A tyrosine on one strand of the target, a bacterial prealbumin-like fold domain-containing protein, lies at the centre of the site considered here. An 88-residue minibinder lays its first helix across this ring, while its first strand and third helix reach the surrounding surface. All structures and effects on binding described below are inferred by computation, and none has been measured.

Target sequence: GTFELIKVVEGNKEKRIPNVTFEIRRASDDALVETVTTGSDGRVSLKLDAGDYYAVETEAAKGFKLDATRHYFTMKNGKNTTLTVENKP

Starting binder: NGGSMSAVEVDDENDSPEDAELQQEFLRRIAELRDRIAAEEGPVTDAEFRVLLRLIDAIENESVREYAMDIFEDLVEETARAEARAAQ

In silico complex, binder last:
């Protein structure tokens, strides 16, 4: 299915944060699947097989503190998954 | 922490920070248990199943809870298949 990541300012889903880089890793072995960067609209998408993953921020946007929290998500066959990640000041 | 998030199709603006934290703990535990099943390092215990169900029950948003329940059901099926293979 399709995985989409949307990066926003905490408390305001309309304020998108571009140019944030995430690593997408398989939860089972931490293997790097992809490195993605949010576009000018704060979004990025890719096709992923079914399984358990996490996204982790590796480069923060200017003016934001890097938050290396693992954001878990599970892809199921035939389903799309959207992950919305908020930056805290 | 870096903020709230949802790993399900967003259906409204009412996602609570508490639901997001519960979902993350649930999904982290799911990944660990699937890894144990794949590595054949022991069965999922009844206590572990009960923890997952308590996390699901604590989620307020219906769509987030349904997402978690679907994943829980997959885990139950995976556990049953693994036990059937071990019995051969």

The central tyrosine is target Y72. Each trial makes substitutions in the parent sequence, meaning the best binder up to that point, and is judged against it.

## Trial 1: I71D

The I71D variant of the binder is predicted to lose affinity. In the parent sequence, I71 on helix 3 rests against target T74, whereas the variant cannot be placed reliably. A short, charged aspartate is probably a poor partner for the threonine's methyl group.

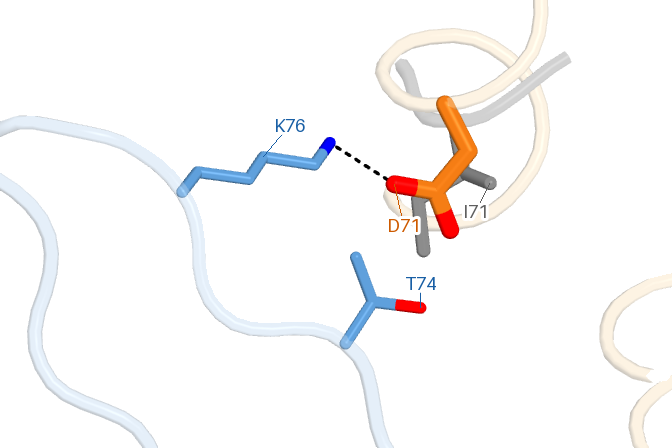
I71D, with the old side chain in gray, the new one in orange, and target T74 and K76 in blue. In every panel, a dashed line is a polar contact in that particular model; the discussion ignores those that don't recur across predictions.

## Trial 2: S4R/I30R

The S4R/I30R mutant is computationally classed as affinity-reducing. Binder S4, on strand 1, only grazes target E86, and I30, on helix 1, only grazes target D52. Arginines might seem suited to these acidic neighbours, but no dependable complex emerges, and neither substitution can be singled out.

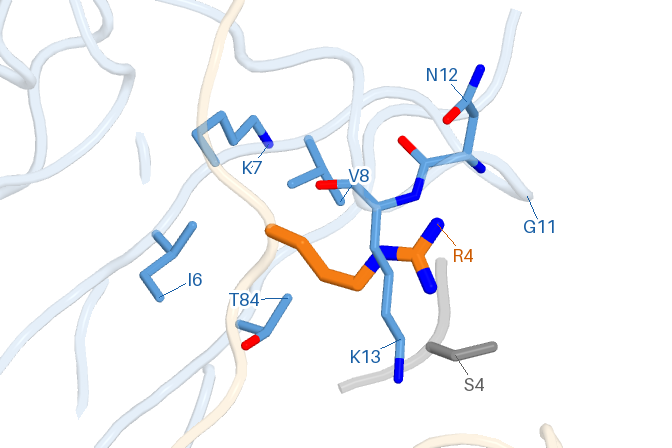
S4R laid onto the parent's pose, near target K7, V8, K13 and T84.

## Trial 3: R28E

The modelled affinity conferred by R28E trails that of the parent sequence. Binder R28, on helix 1, lies against target Y72, while the glutamate's position is uncertain. An aromatic ring generally accommodates arginine's flat, positive group better than a carboxylate, which may explain the loss.

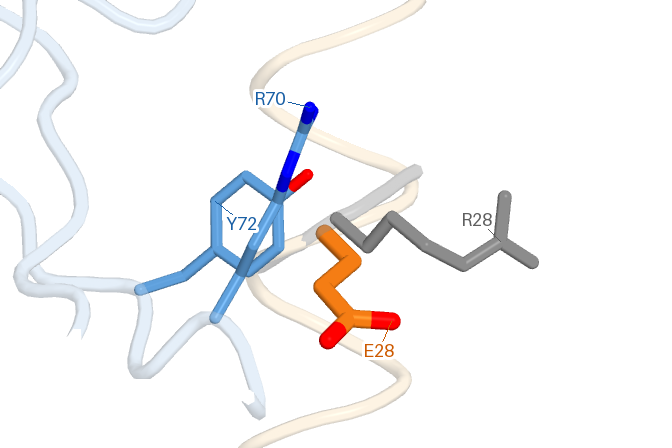
R28E laid onto the parent's pose, beside target R70 and Y72.

## Trial 4: N1D

Carrying N1D, the binder is expected to bind much like the parent sequence, which is retained. The terminal loop residue N1 scarcely reaches target K88, so there may be little to lose. The variant's placement is too uncertain to show whether aspartate pairs with that lysine.

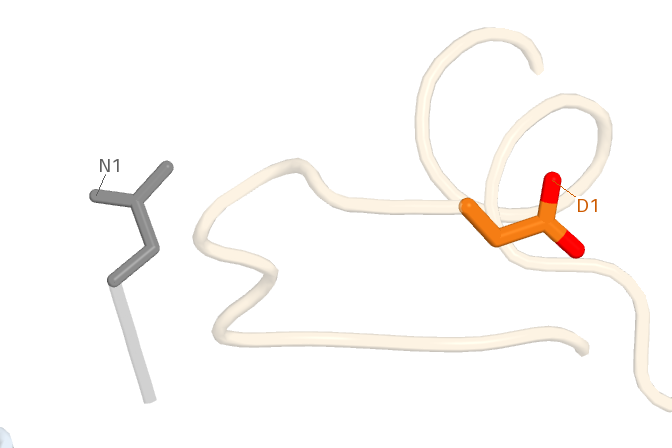
N1D laid onto the parent's pose, with no target residue close enough to draw.

## Trial 5: I71H

In the calculations, I71H appears to compromise binding. Histidine replaces the helix 3 isoleucine that meets target T74, and no clear binding arrangement results. Together with I71D, this suggests that the position prefers an aliphatic side chain to a polar one.

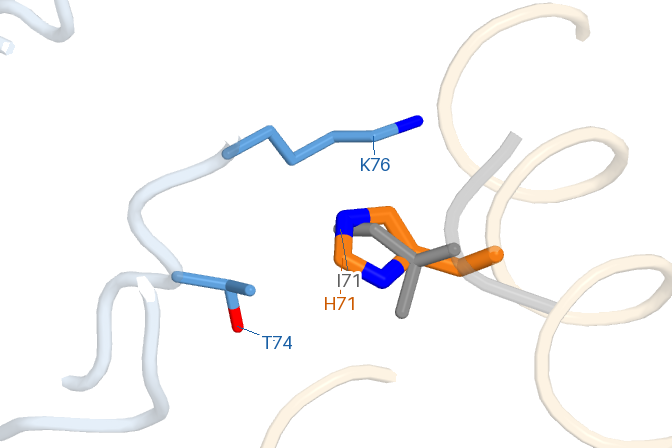
I71H laid onto the parent's pose, beside target T74 and K76.

## Trial 6: D35I

Taken alone, D35I may well tighten binding, according to the prediction, and it enters the parent sequence. Both side chains at this helix 1 position touch target loop residue S28, so no new partner explains the gain. Removing a charge that is costly to shield from water is one possible cause.

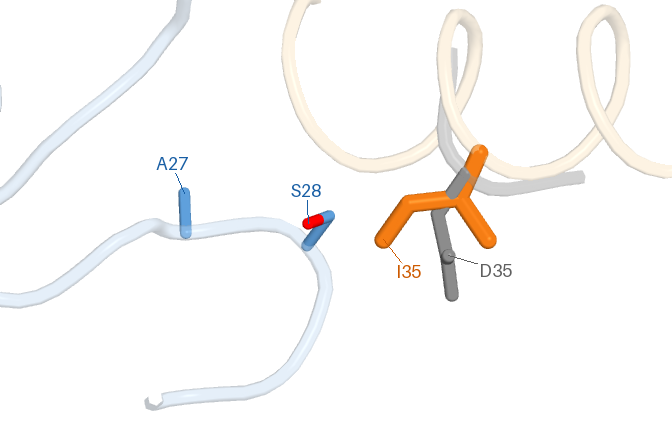
D35I beside target A27 and S28.

## Trial 7: I30E

The I30E variant loses predicted affinity. Binder I30 makes only glancing contact with target D52, and the variant has no well-defined position on the target. A glutamate here could plausibly repel that aspartate.

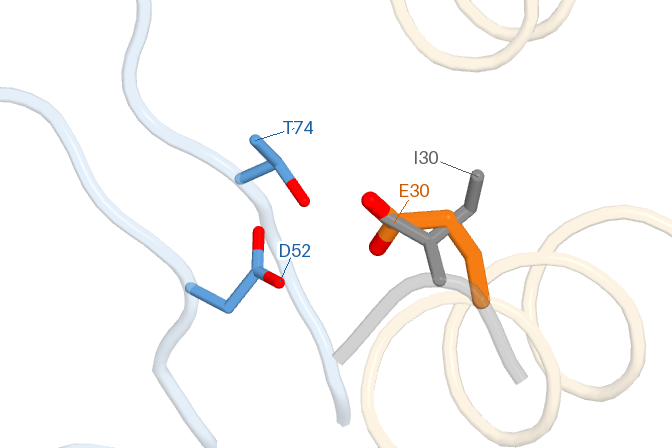
I30E near target D52 and T74.

## Trial 8: L27S/A31H

The prediction classes L27S/A31H as strongly affinity-reducing. On helix 1 of the parent, L27 leans on target Y72 and A31 fits against target D52, but the variant yields no trustworthy complex. Serine may remove hydrophobic cover from the ring, and histidine may crowd the alanine's space, although the two effects cannot be separated.

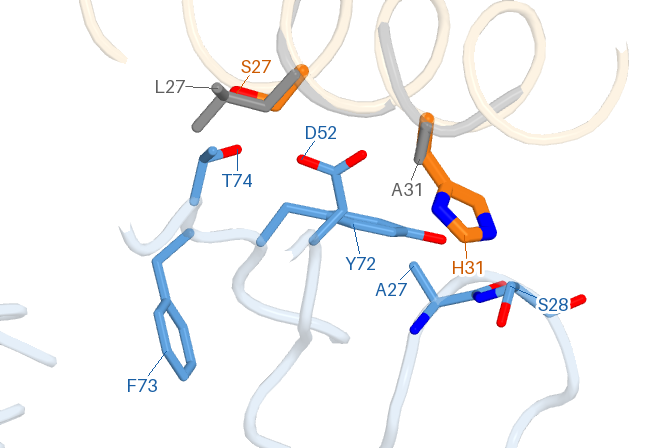
L27S/A31H laid onto the parent's pose, near target S28, D52, Y72 and F73.

## Trial 9: A31V/I35G

The computed affinity conferred by A31V/I35G roughly equals that of the parent sequence, and neither substitution is kept. Binder V31 retains the contact with target D52 and also reaches target A27 and Y72, while G35 gives up the contact with target S28. A gain at one position may offset a loss at the other.

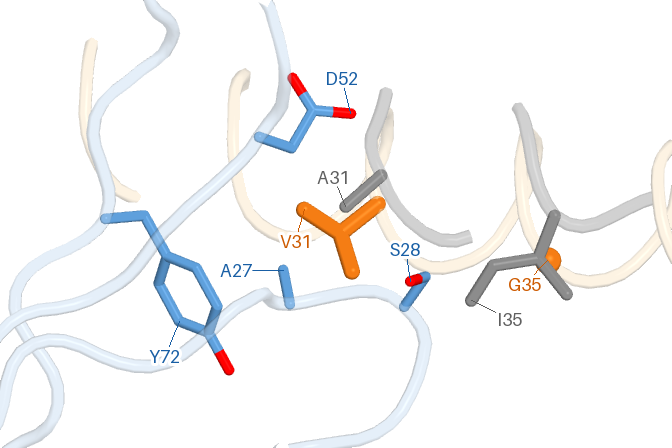
A31V/I35G among target A27, S28, D52 and Y72.

## Trial 10: G3A/R34K

Carrying G3A/R34K, the binder is predicted to bind worse than the parent sequence. Position 3, on strand 1, has no lasting target contact in either form. On helix 1, K34 preserves the packing and salt bridge that R34 makes with target D52, but the binder shifts and its A31 loses contact with that aspartate. Arginine's broader charged group may hold the helix better, though G3A could also contribute.

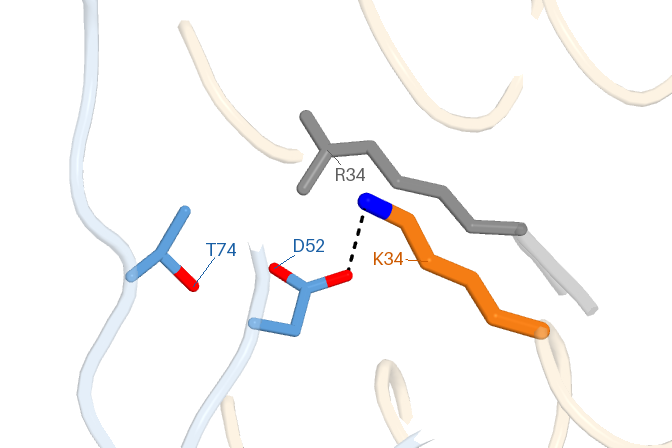
R34K beside target D52 and T74.

## Trial 11: R28M/A31Y

As modelled, R28M/A31Y appears to compromise binding severely. The parent sets R28 against target Y72 and A31 against target D52, whereas the variant's contacts cannot be assigned. As in trial 8, a ring at position 31 accompanies a large loss, which suggests limited room there, but neither trial isolates it.

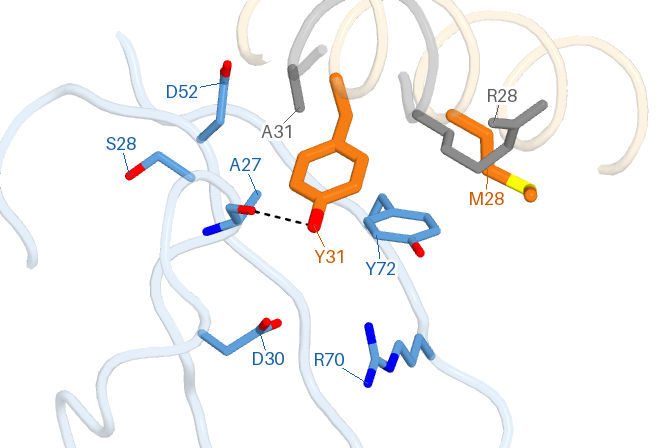
R28M/A31Y near target S28, D30, D52, R70 and Y72.

## Trial 12: R34G/Y67S

The R34G/Y67S variant may well bind far less tightly than the parent sequence, by prediction. It removes the salt bridge from binder R34 to target D52 and the helix 3 tyrosine that hydrogen-bonds to the backbone of target T74. No reliable placement remains. Either loss could matter, and glycine may also loosen helix 1.

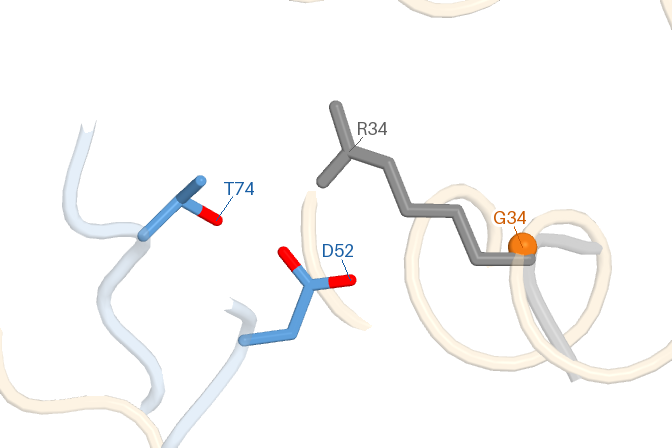
R34G laid onto the parent's pose, beside target D52 and T74.

## Trial 13: I35E

The I35E variant is computed to lose affinity. Binder I35 sits against target S28, while the glutamate's contacts are unresolved. Both acidic residues now rank below isoleucine here, which supports the inference that this spot disfavors negative charge.

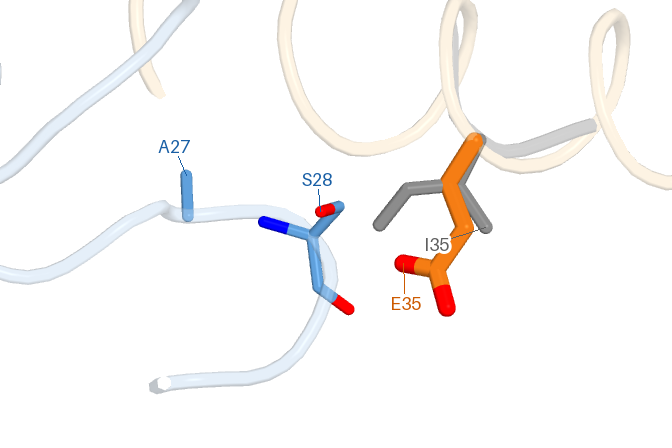
I35E beside target A27 and S28.

## Trial 14: S4R/M5S

The S4R/M5S mutant is predicted to be affinity-enhancing, and both substitutions are carried forward. Neither strand 1 position holds a persistent contact in the parent, although M5 touches target H71 and V85 in the starting design. Binder R4 now lies against target E10, forms a salt bridge with it, and makes a backbone-to-backbone hydrogen bond with target E86. Binder S5 touches and hydrogen-bonds to target H71.

These polar interactions probably secure the strand, but the credit belongs to the pair. S4R also occurs in trial 2, so the loss there may reflect I30R or the different sequence context.

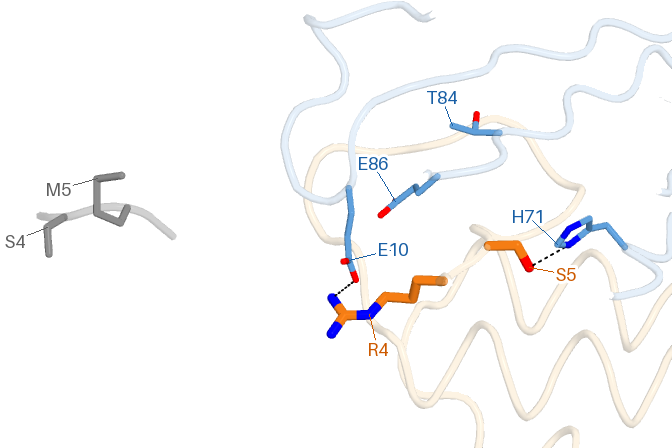
S4R/M5S, with the old binder laid onto the new pose, near target E10, H71, T84 and E86.

## Trial 15: A7N/L27N

The expected affinity of A7N/L27N trails that of the parent sequence. On strand 1, A7 brushes target T82 and L83, whereas N7 meets target F73. Binder N27 keeps the leucine's contact with target Y72, hydrogen-bonds to its backbone and also touches F73.

Elsewhere, binder D15, A31 and Y67 gain contacts with target K13, Y72 and K76, respectively. However, binder R4 loses its packing against target E10, S5 its hydrogen bond to target H71, and D70 its salt bridge to target K76. The new contacts may not repay these losses and the cost of burying polar amides.

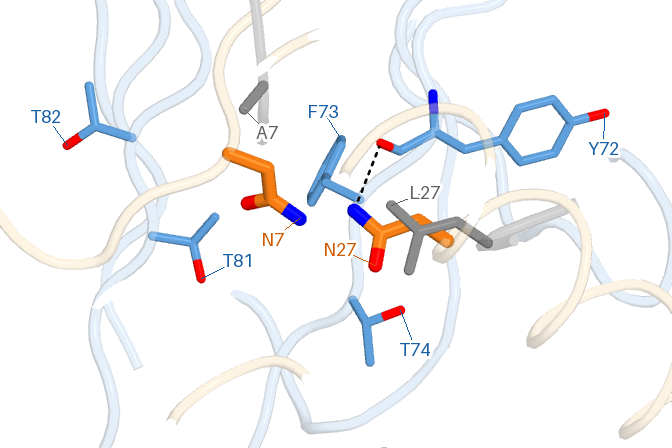
A7N/L27N among target Y72, F73, T74, T81 and T82.

## Trial 16: E9V

Carrying E9V, the binder is modelled to bind better than the parent sequence, and the substitution is kept. On strand 1, E9 only skims target T82, whereas V9 nestles against target F73 and T81. The binder shifts, so that its R4 leaves target E10 and exchanges its backbone partner, target E86, for K88. Binder S5 gains hydrogen bonds to target D67. Valine favors strands and offers a nonpolar surface to the phenylalanine, which probably supports this new alignment.

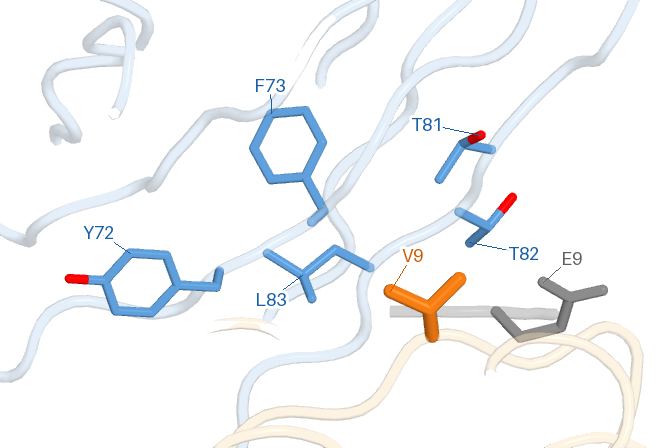
E9V near target Y72, F73, T81, T82 and L83.

## The resulting design

The best design overall carries S4R/M5S/E9V/D35I. It is predicted to bind far better than the starting design, and its interface is modelled with confidence.

Final binder: NGGRSSAVVVDDENDSPEDAELQQEFLRRIAELRIRIAAEEGPVTDAEFRVLLRLIDAIENESVREYAMDIFEDLVEETARAEARAAQ

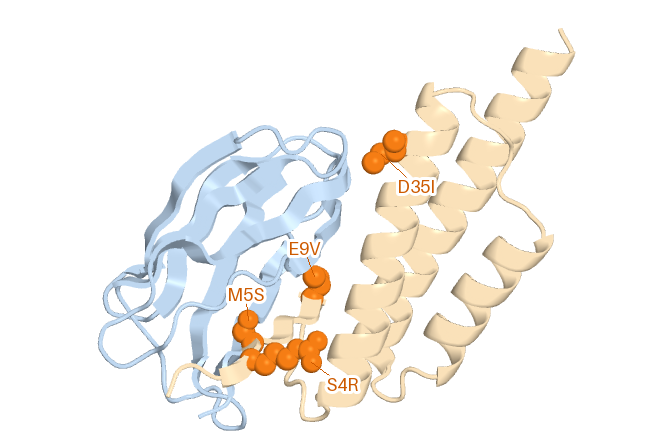
The final complex, with the target in pale blue, the binder in pale orange and side chains that differ from the start as orange spheres.

The predictions favor a binder whose first strand pairs with the target's, joining the backbones of binder R4, S6 and V8 to target K88, E86 and T84. Along this strand, a small polar S5 suits target D67 and H71. Nonpolar A7 meets target H71, L83 and V85, and valine is preferred to glutamate at position 9, beside target F73.

On helix 1, the favored design surrounds target Y72 with Q24, L27 and R28, presents a small residue at 31 and arginine at 34 to target D52, and sets an uncharged I35 against target S28. On helix 3, Y67 and aliphatic I71 engage target T74, while D70 pairs with target K76 and K79, and D74 with K76. The predictions disfavor acidic residues at binder positions 28, 30, 35 and 71, and histidine at 71. Less certainly, because the evidence comes from paired substitutions, they also disfavor polar residues at 27, bulky rings at 31, and the removal of R34 and Y67.